# Fitting a nanobody to a Legionella DUF1840 protein

How can a binder grip a surface that mixes exposed backbone, greasy side chains and charge? Backbone needs hydrogen-bond partners, nonpolar groups need cover, and charges resist burial. A nanobody faces this problem on a DUF1840 domain-containing protein from Legionella. Structures and outcomes here come from computer prediction, not from experiment.

Target sequence: MLVTFRCDVYPDITMLDDVAIPLLKIMGHSGSVPGAIIAKDVPAALTRLKSAFKQENNSAELTISNPQSEEEDEDVSLETHAFPLIELFSCAAKEKCNILWDKGTKVPF

Starting nanobody: EVQLVESGGGLVQAGGSLRLSCAASGFTASNYIETWYRQAPGKEREWVAAINKDGELKYADSVKGRFTISRDNSKNTVYLQMNSLKPEDTAVYYCNVIDIPAPGLYLHYWGQGTQVTVSS

Structure prediction before any mutation:
């Protein structure tokens, strides 16, 4: 199933629910589709999303002896999809826009 | 910045023809699809026709044989030739460019839409 994220200040982003729902949960949302994050909550969601992916130069919180980080065979696809979503949330936080998502429109090819 | 400007919509009698144009600027993606979508009142927006970067064409079953998508790269313009129009083709038609930076990831850039009305 496709999920489309929308705000007034960025292109619409469509991705599979296999990726969209985990990203929503990383941001502190239940992962329900459809859904929304109101403008006042967008900065907190953005912070959670950035913290989950190495947006900072500091990976020391994931020490080499940490078994949890070794169990994180995270799909590179998840991090790749997070980047444009971080941009969408950044624009929405700046412009104080709500973010909405729902079932995506069918994409040809 | 990507900008899409649509033109060519209007009122036409059933059986008639219209040609929609979409002028694109600021587009630099290496993998992309140029498309037309439409939305009739009370219905979901639906895909109509598409052309990818390699020139492959695809059509929705409801328009196959009647509509033709084409591209003029010298003008950065995509066309939708609509022939044998039916009242059920009445909708707002949207130009859309789909940037595909990774498999399963789609960024949609939309035009403003142009109304097509087909009278019986």
């Amino acid at each position: 199933m496709l999920v489309t994220f929308r705000c007034d200040v960025y292109p619409d982003i469509t991705m599979l629910d296999d990726v969209a729902i985990p990203l929503l949960k990383i941001m502190g949302h239940s992962g329900s589709v459809p859904g929304a994050i109101i403008a006042k909550d967008v900065p907190a969601a953005l912070t959670r999303l950035k913290s989950a992916f190495k947006q900072e130069n500091n990976s020391a919180e994931l020490t080499i002896s940490n078994p949890q980080s070794e169990e994180e065979d995270e799909d590179v696809s998840l991090e790749t999809h997070a980047f444009p979503l971080i941009e969408l949330f950044s624009c929405a936080a700046k412009e104080k826009c709500n973010i909405l998502w729902d079932k995506g429109t069918k994409v040809p090819f | 910045e990507v900008q899409l400007v649509e033109s060519g919509g209007g009122l036409v009698q059933a059986g008639g023809s219209l040609r929609l144009s979409c002028a694109a600027s600021g587009f630099t993606a290496s993998n992309y699809i140029e498309t037309w979508y439409r939305q009739a009142p009370g219905k979901e927006r639906e895909w109509v026709a598409a052309i990818n970067k390699d020139g492959e064409l695809k059509y929705a079953d409801s328009v196959k044989g009647r509509f033709t998508i084409s591209r003029d790269n010298s003008k950065n313009t995509v066309y939708l030739q609509m022939n044998s129009l039916k009242p059920e083709d009445t909708a707002v038609y949207y130009c859309n460019v789909i940037d595909i930076p990774a498999p399963g990831l789609y960024l949609h850039y939309w035009g403003q839409g142009t109304q097509v009305t087909v009278s019986s």

Numbering is sequential along each chain, with no antibody scheme. Residues belong to the binder unless called the target's. The starting design is the first running best.

## 1. T35A+P103L

T35 in CDR1 grazes target P108, and P103 in CDR3 grazes target H81. How does T35A+P103L affect predicted affinity?

It has no discernible effect, so the starting design stays. A35 makes no lasting contact, while L103 forms a backbone hydrogen bond to target H81. Both contacts may be marginal, or the changes may cancel.

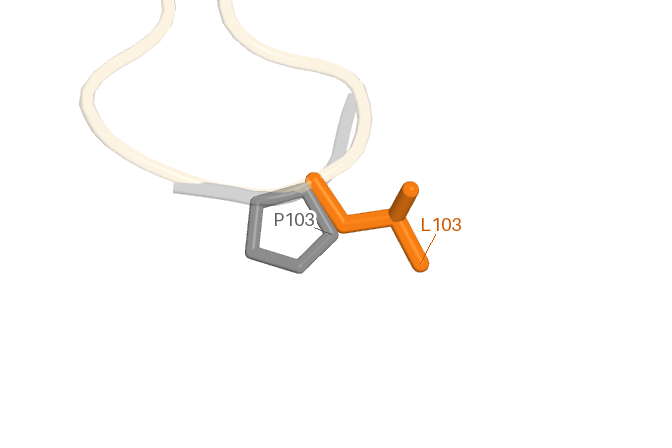
P103L, with no target residue near enough to draw; close-ups show old side chains in gray, new ones in orange and target residues in blue. Only one of the repeated predictions is pictured each time, with dashes for its possible hydrogen bonds; the text follows the consensus of the predictions, so the two can differ.

## 2. I33Y+N52W

I33 rests on target P108 and F109, and N52 in CDR2 on target F109. Does I33Y+N52W gain or lose predicted affinity?

It loses a great deal. W52 takes over both target residues, Y33 disengages and the binder shifts, separating A50, E56 and K58 from target F109. Adding these rings together probably crowds the patch.

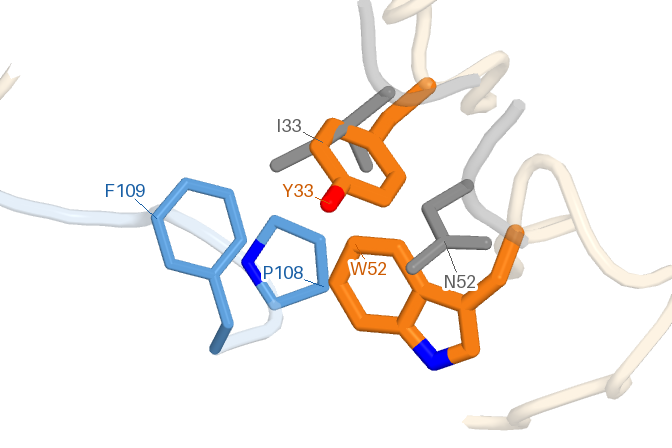
I33Y+N52W beside target P108 and F109.

## 3. L105E+Y109F

In CDR3, L105 lies against target M15, H81 and P84, and Y109 against target P11. Is the binder predicted to bind better with L105E+Y109F?

No, worse. F109 keeps the tyrosine's contact. E105 hydrogen-bonds to target H81 but leaves target M15 and P84. Lost nonpolar cover is the likely cost, though neither mutation is isolated.

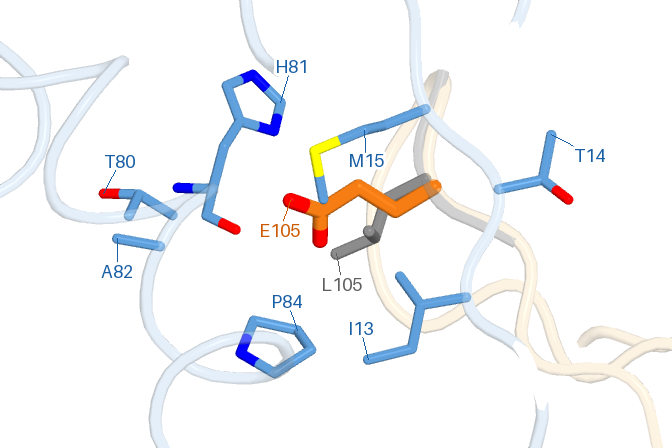
L105E among target M15, H81 and P84.

## 4. T35S+L105E

T35 skims target P108, while L105 bridges target M15 and the helix carrying H81 and P84. What does T35S+L105E do to computed affinity?

It falls sharply. S35 still skims the proline, E105 again touches only target H81, and W110 loses its hydrogen bond to target D12. Both mutants carrying E105 suffer, suggesting that charge suits this spot poorly.

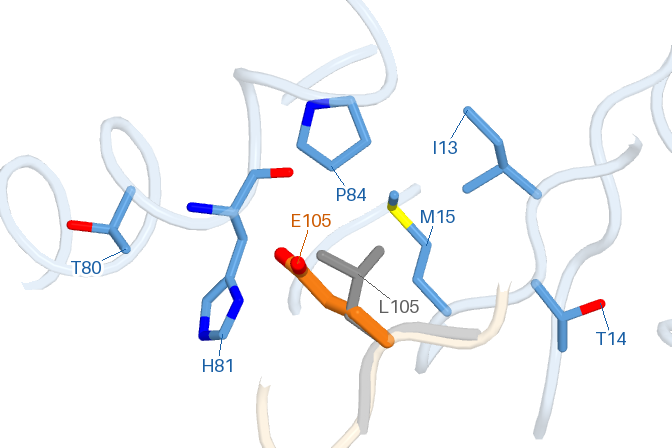
L105E with target M15, T80, H81 and P84.

## 5. L107T

L107 in CDR3 leans on target P84. Is L107T expected to gain or lose affinity?

It loses predicted affinity. T107 touches target P11 instead, and P103 gains a backbone hydrogen bond to target H81. The shorter, more polar threonine probably cannot replace leucine's hydrophobic contact.

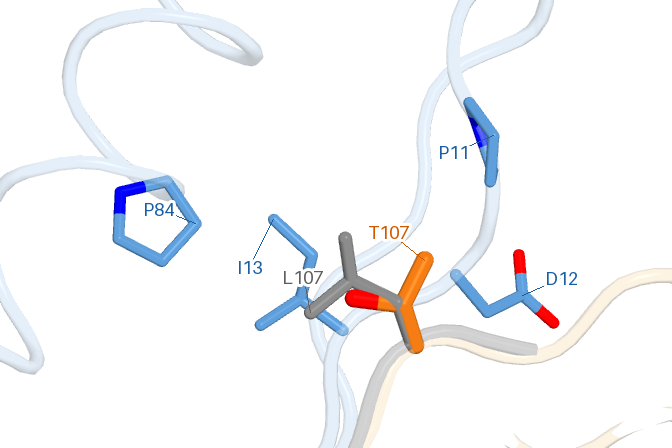
L107T near target P11, I13 and P84.

## 6. N52K

N52 borders the ring of target F109. Does the modelled binder bind better with N52K?

Yes, better, and this mutant becomes the running best. K52 keeps that contact, while W47 adds target K106 and V107, and I98 reaches target P108. Lysine's long, flexible chain may suit the ring and let neighbors settle closer, though the contacts reveal no direct cause.

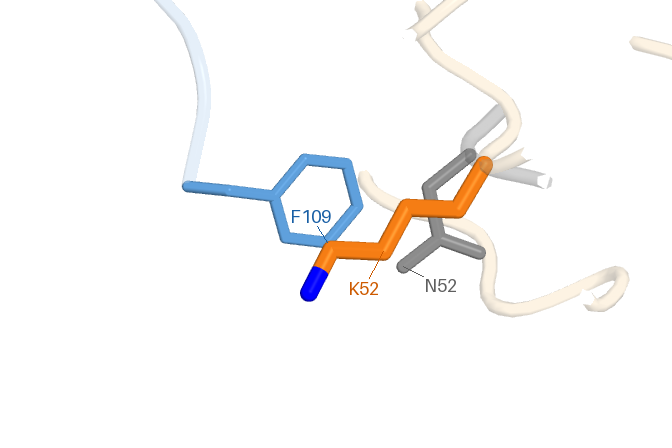
N52K beside target F109.

## 7. T35I

In the running best, T35 sits against target P108. How does predicted affinity respond to T35I?

It decreases, and the mutation is dropped. I35 still meets target P108, but I98 no longer does. The larger side chain may displace a useful neighbor.

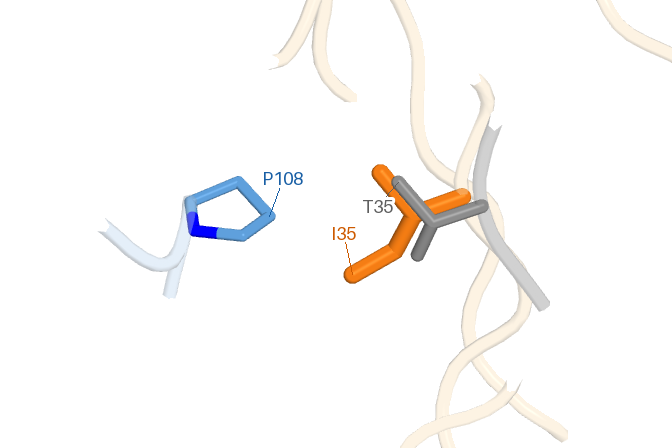
T35I beside target P108.

## 8. I33V+K52R

I33 and K52 both touch target F109. Does I33V+K52R gain or lose computed affinity?

Neither; it is about the same, and the running best stands. V33 and R52 both retain the contact, plausibly because one stays nonpolar and the other long and positive.

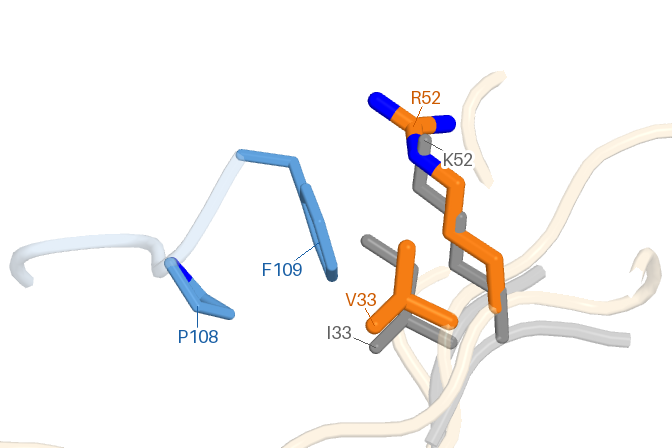
I33V+K52R around target P108 and F109.

## 9. E56L+Y106T

E56 touches target F109. Y106 pairs its backbone with target T14 and lays its ring against target T14 and V107. Is binding predicted to improve with E56L+Y106T?

No, it worsens. L56 keeps its contact and K58 gains target P108, but T106 retains only the backbone bond, and H108 loses packing against target D12 and T105. The missing ring is a likely cause, although E56L may contribute.

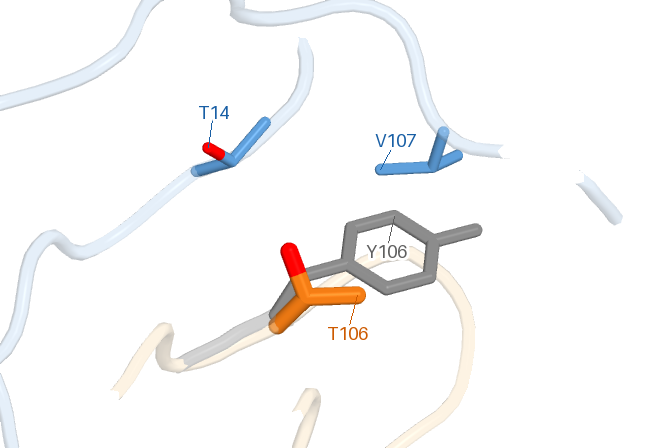
Y106T with target T14 and V107.

## 10. A29S+H108E

A29 stands clear of the target. H108 pairs its backbone with target D12, hydrogen-bonds to target T14, and rests against target D12 and T105. What is the expected effect of A29S+H108E on affinity?

A large predicted decrease. S29 stays clear. E108 keeps the backbone bond but puts negative charge beside target D12, and repulsion probably follows. Y37 also lets go of target T105 and K106, and W47 of target K106.

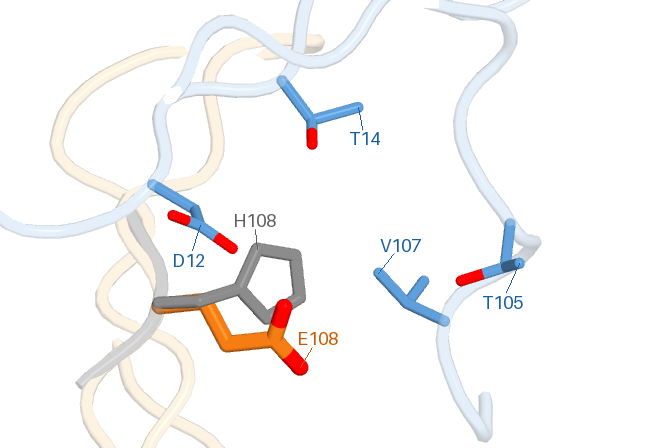
H108E among target D12, T14, T105 and V107.

## 11. P101L+G104Y

P101 has no persistent target contact, and G104 only brushes target T14, M15, L16 and H81. Does P101L+G104Y gain or lose modelled affinity?

It gains, becoming the running best. L101 reaches target P84, and Y104 covers target L16. Both bury nonpolar surface at underused positions, a plausible explanation, though their shares cannot be separated.

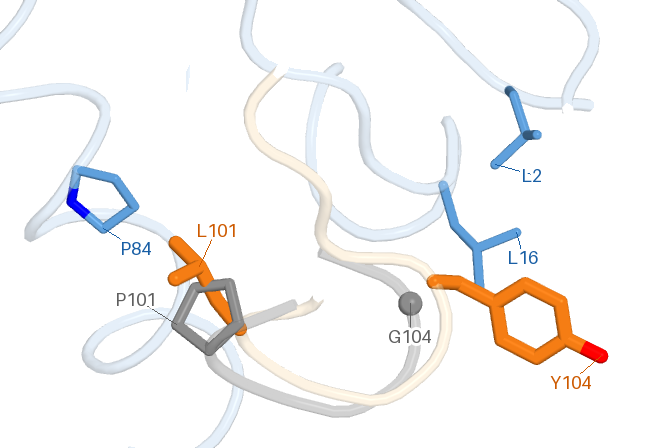
P101L+G104Y with target L2, L16 and P84.

## 12. A50W+H108N

A50 sits against target P108, and H108 engages target D12, T14 and T105. Does A50W+H108N give better predicted binding?

No, far worse. N108 keeps the hydrogen bonds but loses the packing. W50 touches target P108 and hydrogen-bonds to its backbone, yet the binder moves: T35, W47 and K52 lose target P108, V107 and F109, respectively. Tryptophan may be too large here, and histidine's ring may also be missed.

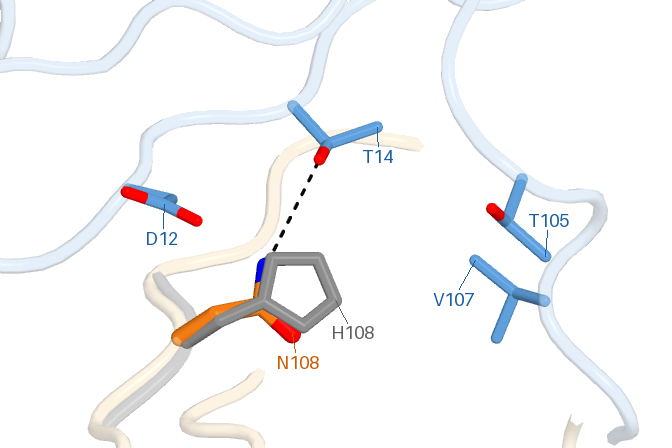
H108N with target D12, T14, T105 and V107.

## 13. L107D

L107 now nestles against target I13. How does L107D change computed affinity?

It drops steeply. D107 only grazes target D12 and I13, although A50 regains target F109. Like threonine, aspartate gives up hydrophobic bulk, and its charge near target D12 probably adds a penalty.

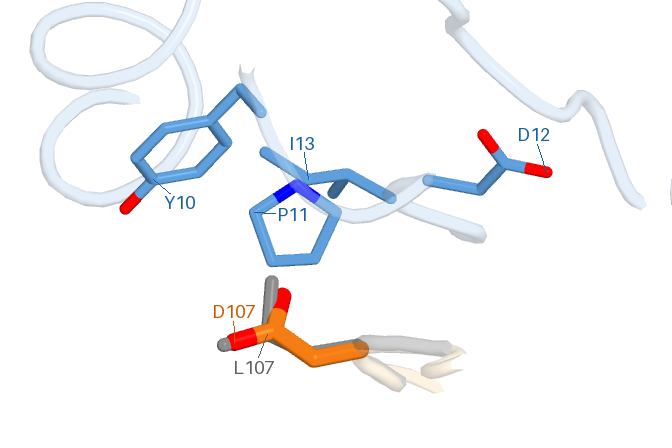
L107D beside target P11, D12 and I13.

## 14. L101P+Y106E

L101 covers target P84, and Y106 engages target T14 and V107. Is L101P+Y106E predicted to gain or lose affinity?

It loses heavily. P101 disengages, and E106 keeps only the backbone bond. L107 picks up target P84 and A50 target F109, but T35 and Y37 lose their holds. Stripping nonpolar cover at either mutated position could be responsible.

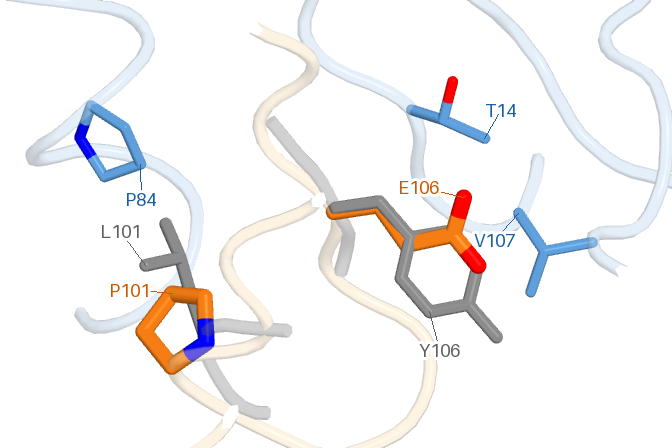
L101P+Y106E with target T14, P84 and V107.

## 15. A50D+Y106F

A50 adjoins target P108, while the Y106 ring lies over target T14 and V107. Is better binding expected with A50D+Y106F?

No, the prediction is far worse, and the binder cannot be placed reliably, so contacts offer no explanation. Burying aspartate against proline seems costlier than removing a hydroxyl, but that remains an inference.

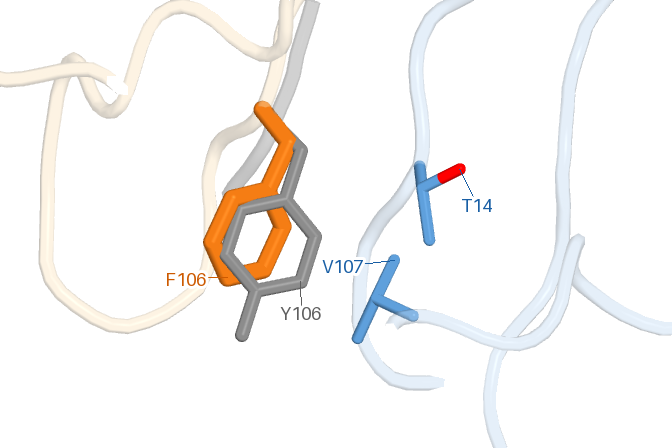
Y106F, laid onto the earlier design's pose, with target T14 and V107.

## 16. I33W+K58R

I33 and K58 both flank target F109. What effect does I33W+K58R have on predicted affinity?

It increases, making this mutant the running best. W33 lies against target F109, while R58 moves to target P108 and hydrogen-bonds to its backbone. I98, I100 and Y106 join around target F109 as K52 and E56 withdraw, and T35 leaves target P108. A more hydrophobic enclosure and the new bond may both help; neither mutation is tested alone.

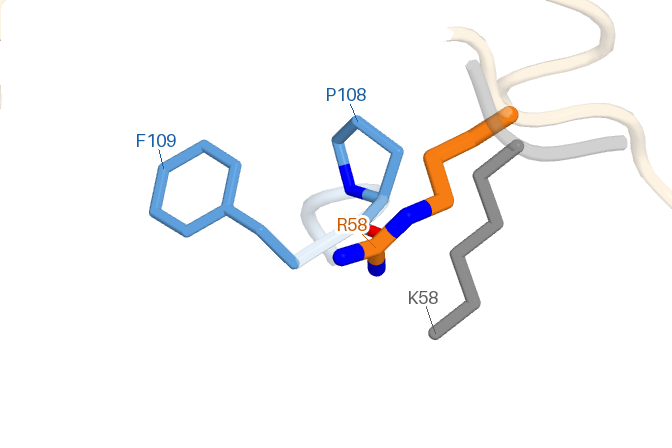
K58R with target P108 and F109.

## What this target wants from a binder

The best design overall carries I33W+N52K+K58R+P101L+G104Y. Its interface is modelled with confidence, and it is predicted to bind far better than the start.

Final nanobody: EVQLVESGGGLVQAGGSLRLSCAASGFTASNYWETWYRQAPGKEREWVAAIKKDGELRYADSVKGRFTISRDNSKNTVYLQMNSLKPEDTAVYYCNVIDILAPYLYLHYWGQGTQVTVSS

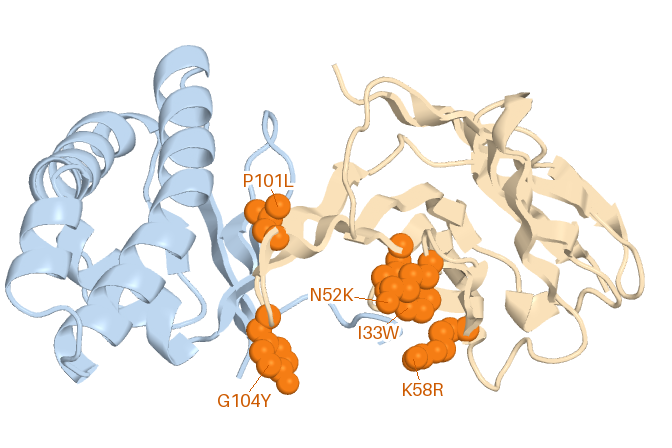
The final complex, with the target in pale blue, the binder in pale orange and side chains changed from the start as orange spheres.

Along the target's D12–L16 strand, the predictions favor backbone pairing from Y106 and H108, with rings at both positions and a hydrogen bond from W110 to target D12. They favor hydrophobic side chains nearby: L101 on target P84, Y104 on target L2 and L16, L105 on target M15 and H81, L107 on target I13, and Y109 on target P11.

At the target's T105–F109 tail, they favor W33, I98, I100 and Y106 around the phenylalanine, framework Y37 and W47 along the loop, and R58 bonded to its backbone. Position 52 suits a long, positive side chain, while 35 and 50 appear best kept small.

The predictions disfavor shrinking L107 or enlarging T35 to isoleucine. They also argue against tryptophan at 50 or 52 and acidic residues at 50 or 105–108, although only L107D among these is tested alone. A new hydrogen bond does not appear to repay lost nonpolar packing.